Designing a minibinder for a Cercospora thioredoxin domain protein

The surface this binder covers is made mostly of loops, where aromatic rings lie among small polar side chains and charges of both signs. It belongs to a thioredoxin domain-containing protein from Cercospora, and the binder is a helical miniprotein of 63 residues. All structures and binding changes here are a computational model's predictions, not experimental observations.

Target sequence: MAVELENKKQYDELIASTPTVIVFAHANYTANSRTFKSHFNSVAEEKSADGKVAFAWYDAFDADDVNAELVVRTFPAYFVFQDGKRTKSVLSSLANPKQLDADVAELVG

Starting binder: MSIEEIAREIADEVMAGDPKGTEVDVEEFVKVLVKLKRKRGVRVSEEDIEAVRRFAEEYLPHF

Predicted starting complex, target first:
């Protein structure tokens, strides 16, 4: 259900074509990002079927062109895009499972 | 930008914010930075790797 973005082209195309997208920035060297990734994928599996929110993630050190755009240095982080515009940035310790659940509930309605 | 410069920028961001929950796996940290530089065709010496490992162990919260 969650889509891995491998490069900036995939990132740009998703943001442009999808009304509401959550993009999660991942780095495998933090325990918090590993834990968040598991929760993010579970939420994506449960909530993508509504068709209201698309879930995507990228590894900041594989898709480094995406991270050059978003400039994340502490992980995890996630961003909400609505109609091609970034409407929320959730960084560092604020990017946790509870916060994601709240944001998703608001977006799904 | 060198592997040490990238590591230093990350450390500066961590220390400027709230470092709680930002603990790093030092071996994985070094591995991903080396992989990134090698993907871009940049040679990374054993001395560079050791310098980054020592930097991470000293200046980043880690496990």
């Amino acid at each position: 259900m969650a889509v891995e973005l491998e490069n900036k082209k995939q990132y740009d195309e998703l943001i442009a074509s999808t009304p509401t997208v959550i993009v999660f920035a991942h780095a495998n060297y933090t325990a918090n990002s590993r834990t968040f990734k598991s929760h993010f994928n579970s939420v994506a599996e449960e909530k993508s079927a509504d068709g209201k929110v698309a879930f995507a993630w990228y590894d900041a050190f594989d898709a480094d062109d995406v991270n050059a755009e978003l400039v994340v240095r502490t992980f995890p982080a996630y961003f909400v895009f609505q109609d091609g515009k970034r409407t929320k940035s959730v960084l560092s310790s604020l990017a946790n499972p509870k916060q994601l659940d709240a944001d998703v509930a608001e977006l799904v309605g | 930008m060198s592997i040490e410069e990238i590591a230093r920028e990350i450390a500066d961001e961590v220390m400027a914010g709230d470092p709680k929950g930002t603990e790093v796996d030092v071996e994985e940290f070094v591995k991903v930075l080396v992989k990134l530089k090698r993907k871009r065709g940049v040679r990374v010496s054993e001395e560079d790797i050791e310098a980054v490992r020592r930097f991470a162990e000293e200046y980043l919260p880690h496990f």

Mutations are always in the binder. Each candidate is made from the best design so far, initially the starting binder, and compared with it.

What does L36A + P61D do? Leu36, in the second helix, rests against the target's Phe61 and Asp64, while the binder's Pro61, in the third, has no lasting contact.

Prediction: Affinity falls sharply, and the model cannot place the binder reliably. Alanine may be too short to cover the target's aromatic ring, though either mutation could be responsible.

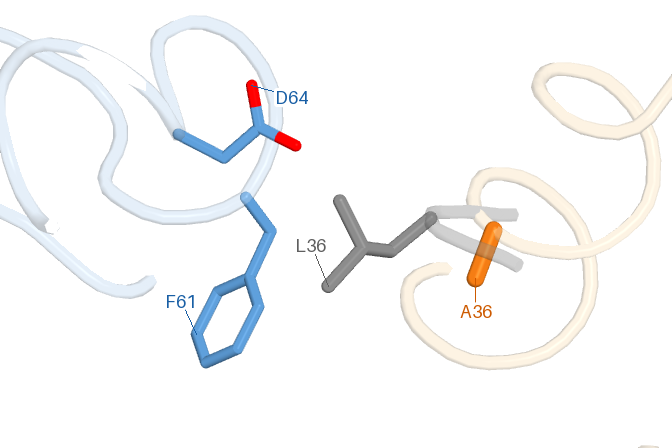
L36A near target Phe61 and Asp64, with the old side chain gray, the new one orange and target residues blue. The close-ups each come from a single predicted structure, whose polar contacts are dashed; the text goes by what most predictions agree on, which may be fewer bonds.

How does D25S + K35R fare? Asp25, in the loop between the first two helices, pairs backbones with target Tyr29, leans on that residue and forms a salt bridge with target Arg34. Lys35, in the second helix, forms one with target Asp62.

Prediction: Affinity is essentially unchanged, and neither mutation is kept. Arg35 preserves its salt bridge, while Ser25 retains only the backbone hydrogen bond. The bridge to target Arg34 seems dispensable.

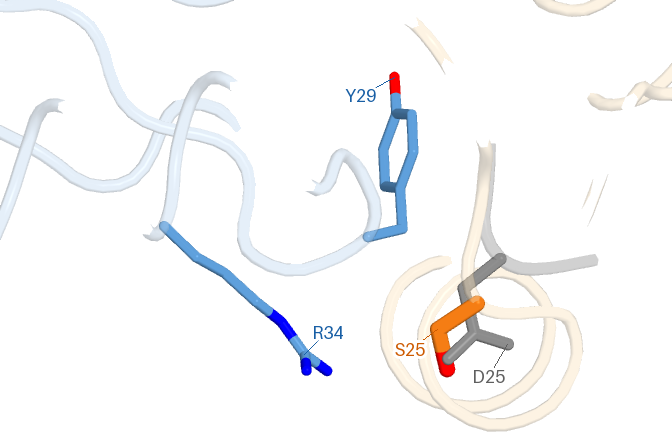
D25S beside target Tyr29 and Arg34.

What follows from K20I + G21H? Both lie in that same loop. Lys20 has no steady partner, and the backbone of Gly21 hydrogen-bonds to target Asn32.

Prediction: Affinity stays about level, so the starting binder stands. Ile20 finds no partner either, and His21 keeps the hydrogen bond, which as a backbone contact needs no particular side chain.

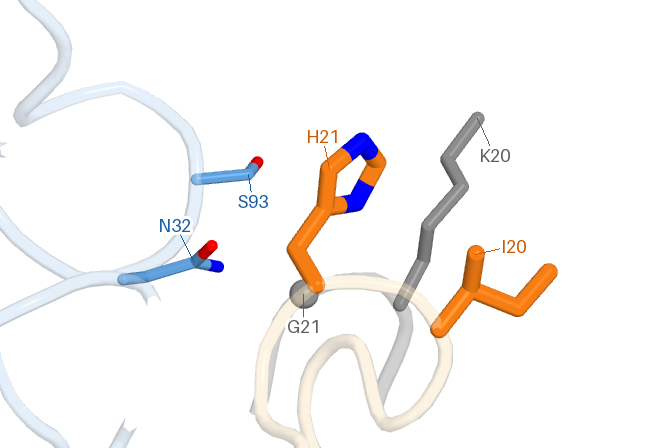
G21H and K20I with target Asn32 and Ser93.

What about E9R + L33F? Glu9, in the first helix, forms a salt bridge with target Arg73, and Leu33, in the second, touches target Phe61.

Prediction: Affinity falls, and no dependable pose emerges. Arginine would put a positive charge opposite target Arg73, and phenylalanine may crowd the packing, but the two effects cannot be separated.

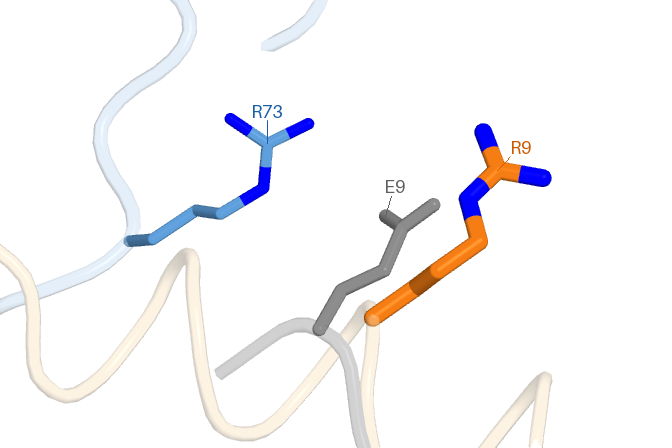
E9R near target Arg73, overlaid on the earlier pose.

Where does D18Y + L36N lead? Asp18, in the loop, only grazes target Ser92 and Ser93, while Leu36 lies against target Phe61 and Asp64.

Prediction: Affinity rises, and this becomes the best design so far. The binder shifts, giving up the salt bridge from Glu9 to target Arg73. Tyr18 packs against target Tyr29, Thr30 and Thr74, and hydrogen-bonds to Tyr29 and the backbone of target Phe75. Asn36 hardly reaches target Phe61. The tyrosine is the likelier source of the gain, since it offers both a ring for packing and a hydroxyl for hydrogen bonding.

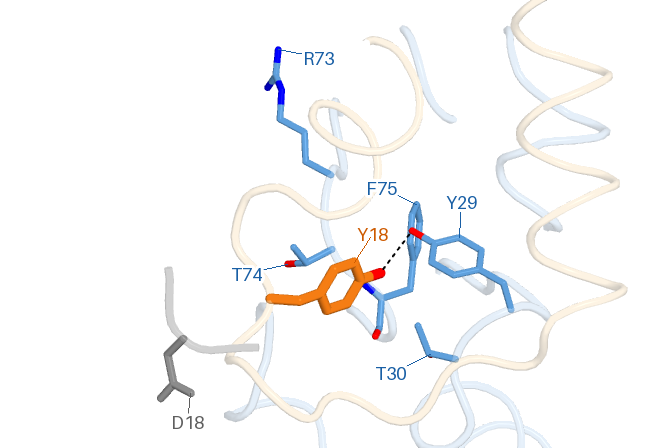
D18Y among target Tyr29, Thr30, Thr74 and Phe75, with the old binder overlaid on the new pose.

What happens with D25S + E28I? Asp25 pairs backbones with target Tyr29, and Glu28, in the second helix, lies against target Asn28 and Tyr29.

Prediction: Affinity drops steeply, with no trustworthy pose. Ser25 was tolerated before the binder shifted, so suspicion falls on Ile28, whose branched, nonpolar side chain may fit poorly beside the target's asparagine.

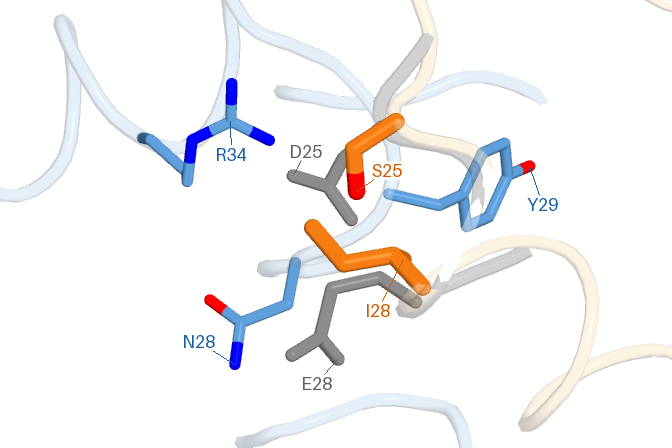
E28I and D25S near target Asn28, Tyr29 and Arg34, overlaid on the earlier pose.

How does N36L + H62N turn out? Asn36 skims target Phe61, and the binder's His62, in the third helix, has no steady contact.

Prediction: A large rise in affinity makes this the best design so far. The restored Leu36 packs against target Phe61, and the binder's Phe29 regains contact with target Tyr29. The binder's Asn62 stays clear of the interface. Covering an aromatic ring with a hydrophobic side chain probably explains the gain, although neither mutation is tested alone.

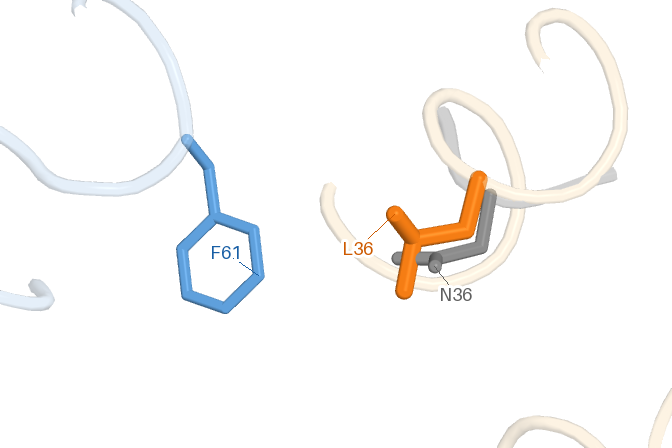
N36L beside target Phe61.

What comes of Y18H + V24M? Tyr18 bonds to target Tyr29 and Phe75 and packs against Thr30 and Thr74 too. Val24, also in the loop, rests on target Tyr29.

Prediction: Affinity falls a long way, and the placement becomes uncertain. Histidine may be too short to make tyrosine's hydrogen bonds, and methionine too long for valine's space.

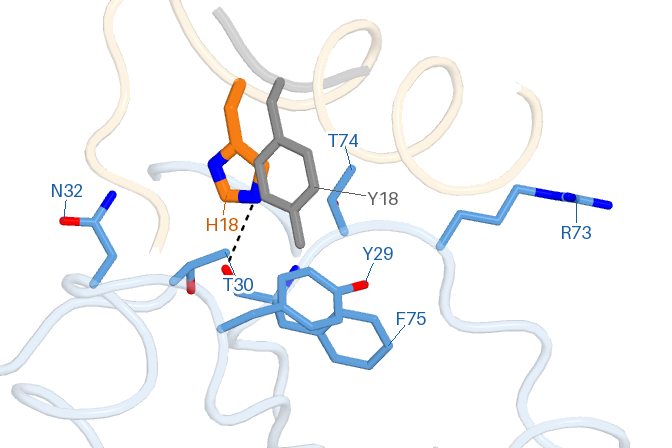
Y18H with target Tyr29, Thr30, Thr74 and Phe75.

What does E28F + F29H bring? Both second-helix residues touch target Tyr29, and Glu28 also meets target Asn28.

Prediction: There is a large fall in affinity and no reliable pose. A bulky ring at position 28 may crowd the target's loop, while the more polar histidine could weaken packing at position 29.

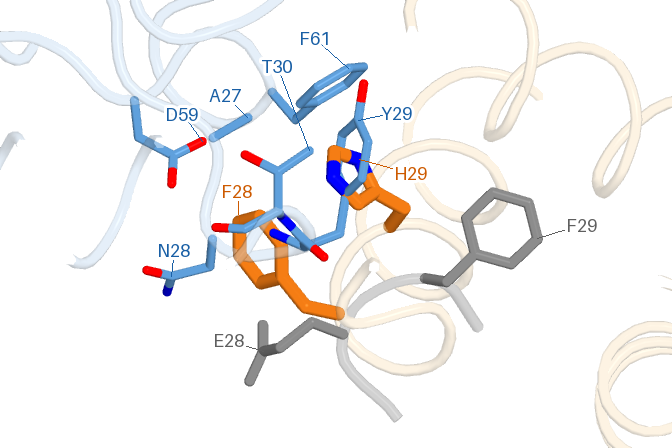
E28F and F29H near target Asn28, Tyr29 and Phe61, overlaid on the earlier pose.

How about E23K + E28M? Glu23, in the loop, touches target Ala31 and pairs backbones with it. Glu28 sits against target Asn28 and Tyr29.

Prediction: Affinity falls heavily, and the model settles on no convincing pose. Both mutations remove negative charge from a region near target Arg34, which may matter even without a salt bridge.

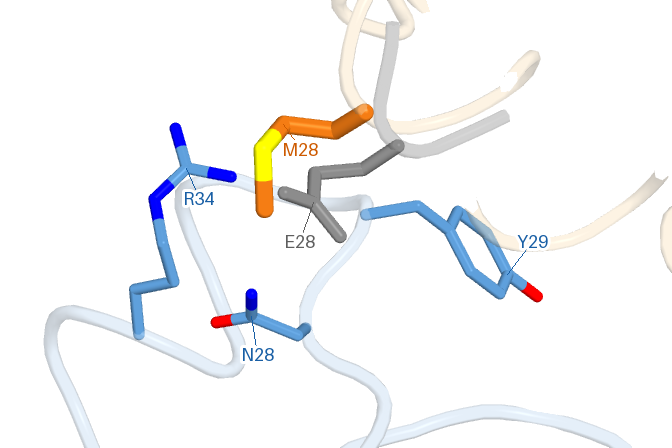
E28M near target Asn28, Tyr29 and Arg34.

What is the effect of V24Y + L36M? Val24 rests on target Tyr29, and Leu36 on target Phe61.

Prediction: Affinity falls sharply. Met36 still packs against target Phe61, but Tyr24 only brushes target Tyr29 and Thr30, and Glu23 loses its packing on target Ala31. The large ring may be unable to settle where valine fits.

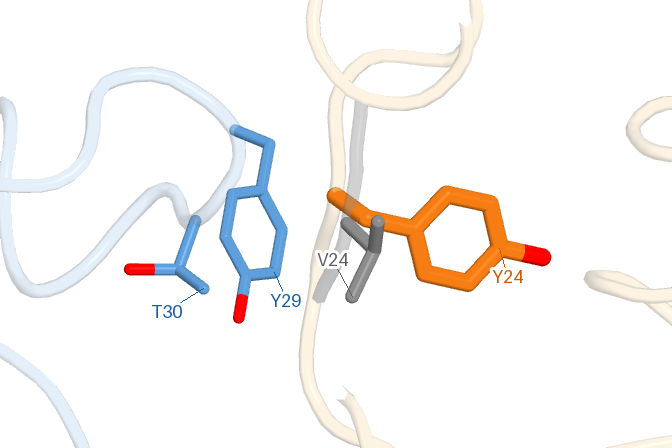
V24Y beside target Tyr29 and Thr30.

What does K37A + E57R change? Lys37 is in the second helix and Glu57 in the third, and neither has a steady contact with the target.

Prediction: Affinity rises, and both mutations pass into the best design so far. Neither new residue makes a steady contact, so the interface does not explain the gain. An effect on the binder's own fold is possible, since alanine favors helices.

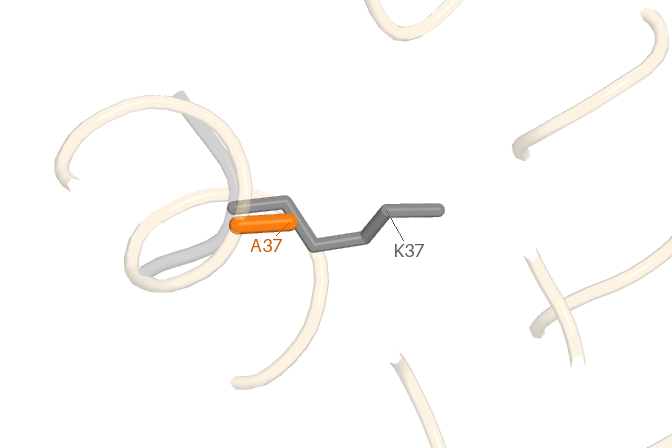
K37A, with no target residue close enough to draw.

How does the design respond to V24S + E28M? Both original residues touch target Tyr29, and Glu28 also touches target Asn28.

Prediction: Affinity drops greatly, leaving the pose in doubt. Serine offers little hydrophobic surface to the target's ring, and Met28 again lacks glutamate's charge. Either could account for the loss.

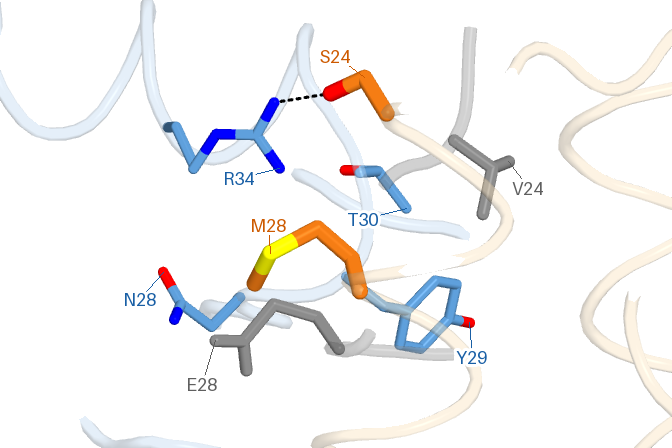
E28M and V24S with target Asn28, Tyr29, Thr30 and Arg34.

What results from Y18F + L36W? Tyr18 hydrogen-bonds to target Tyr29 and the Phe75 backbone, while Leu36 covers target Phe61.

Prediction: The fall in affinity is large. The binder shifts, and Phe18 has no lasting contact, although Trp36 packs against target Phe61 and hydrogen-bonds to target Asp64. Phenylalanine lacks only tyrosine's hydroxyl, suggesting that this group anchors the ring, but tryptophan's bulk could also displace the binder.

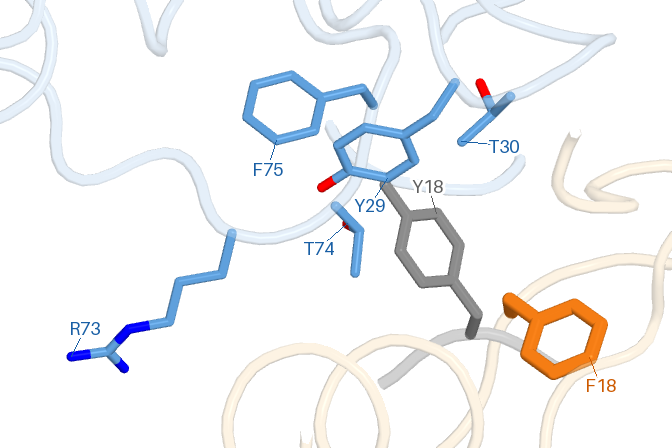
Y18F with target Tyr29, Thr30, Thr74 and Phe75.

Where does E23F + V24L leave the design? In the loop, Glu23 pairs backbones with target Ala31, and Val24 touches target Tyr29.

Prediction: Affinity falls steeply, and no pose is dependable. Larger hydrophobic side chains may distort a stretch that has to lie close against the target's backbone.

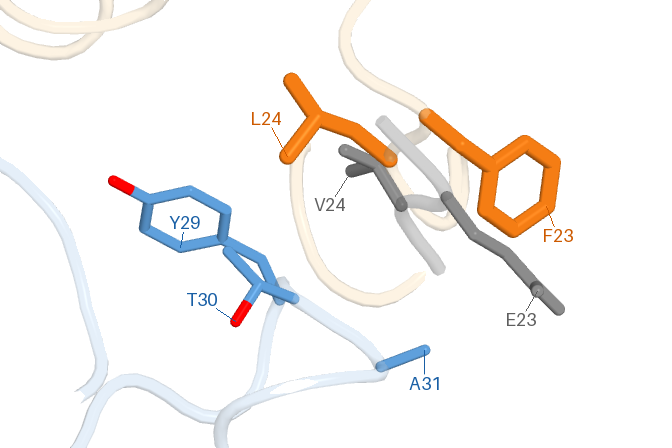
E23F and V24L near target Tyr29, Thr30 and Ala31.

What happens under Y18F + D25P? Tyr18 bonds to target Tyr29 and Phe75, and Asp25 shares a backbone hydrogen bond with target Tyr29.

Prediction: Affinity falls far, and the binder cannot be placed with confidence. Besides the missing hydroxyl at position 18, proline has no backbone NH to donate and restricts the loop's shape, so both attachments may suffer.

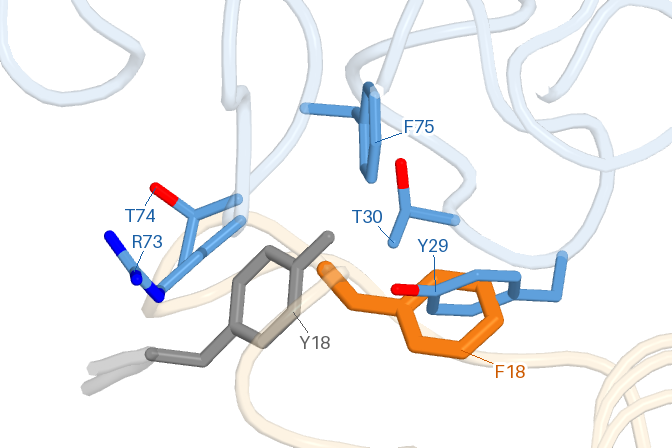
Y18F near target Tyr29, Thr30, Thr74 and Phe75, overlaid on the earlier pose.

How does Y18M + E23Y perform? Tyr18 lies among target Tyr29, Thr30, Thr74 and Phe75, and Glu23 packs and pairs backbones with target Ala31.

Prediction: Affinity takes a large fall. Tyr23 keeps the backbone bond but not the packing, and Met18 makes no steady contact. A flexible hydrophobic chain seems a poor substitute for a ring bearing a hydroxyl, though position 23 may share the blame.

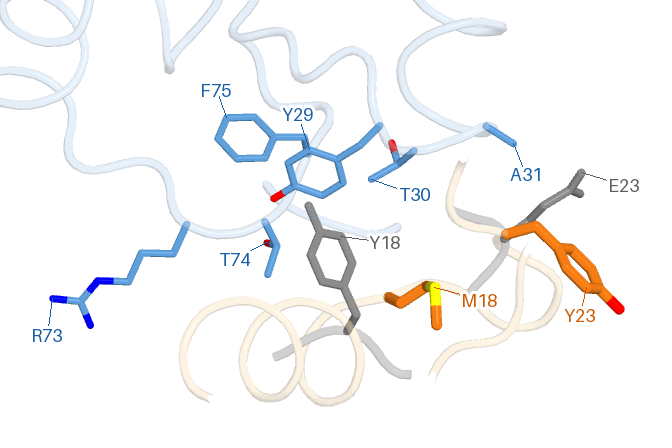
Y18M and E23Y with target Tyr29, Thr30, Ala31, Thr74 and Phe75.

What does M15F + V24I do? Met15, in the first helix, just grazes target Tyr29, while Val24 packs against it.

Prediction: Affinity falls markedly and by a wide margin. Both new residues pack against target Tyr29, and Ile24 also reaches target Thr30, but the binder's Phe29 loses its contact with that tyrosine. Extra bulk may disturb a pocket that is already well filled.

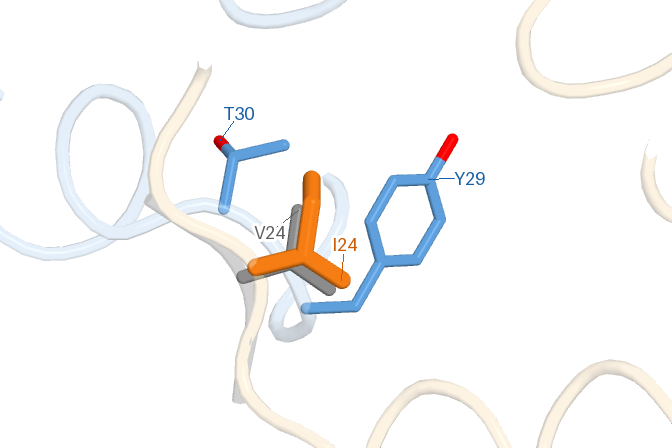
V24I beside target Tyr29 and Thr30.

What follows from V24I + E28R? Val24 touches target Tyr29, and Glu28 touches both it and target Asn28.

Prediction: Affinity falls sharply. Ile24 again reaches target Thr30. Arg28 keeps glutamate's contacts but also presses against target Arg34, bringing like charges together. Repulsion is a plausible cause, though Ile24 may contribute.

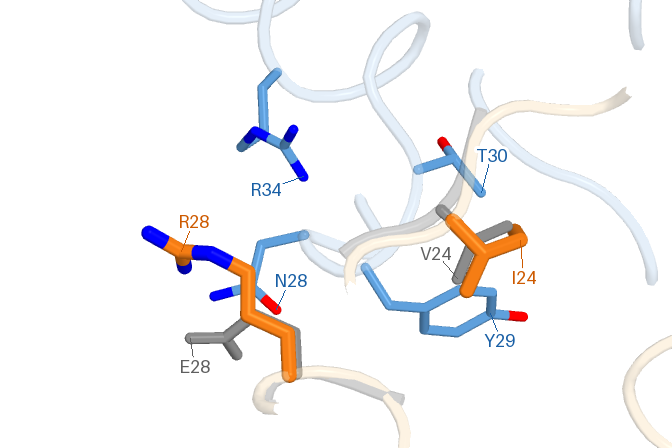
E28R and V24I with target Asn28, Tyr29, Thr30 and Arg34.

The best design overall carries D18Y + K37A + E57R + H62N, with Leu36 back as it began. Its predicted affinity is far above that of the starting binder, and its interface is modelled with confidence.

Final binder: MSIEEIAREIADEVMAGYPKGTEVDVEEFVKVLVKLARKRGVRVSEEDIEAVRRFAREYLPNF

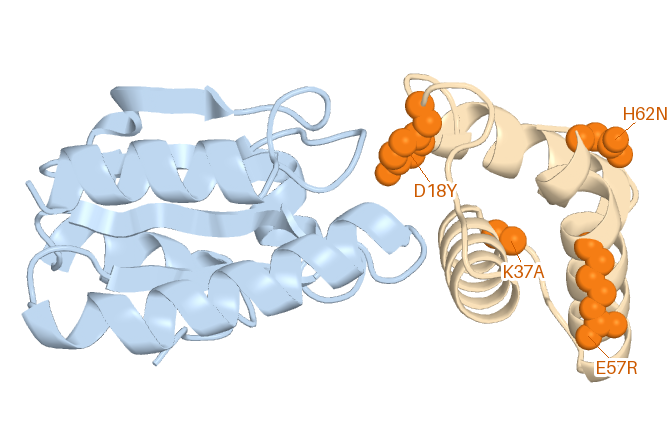
The final complex, with the target pale blue, the binder pale orange and side chains that differ from the start as orange spheres.

The predictions favor a binder built around the target's Tyr29 and Phe61. The binder's Val14, Tyr18, Val24, Glu28, Phe29 and Val32 surround the tyrosine, while Val32, Lys35 and Leu36 cover the phenylalanine. The backbones of Glu23 and Asp25 pair with target Ala31 and Tyr29, and Lys35 and Lys39 supply positive charges for target Asp62 and Asp64.

Because mutations come in pairs, individual preferences remain inferences. Position 18 appears to need tyrosine, with both ring and hydroxyl. Position 24 does best with compact valine, position 28 with glutamate, and position 36 with a medium-sized hydrophobic residue, leucine. The predictions argue against extra bulk around target Tyr29, positive charge beside target Arg34, proline in the paired backbone, and a small or polar residue at position 36.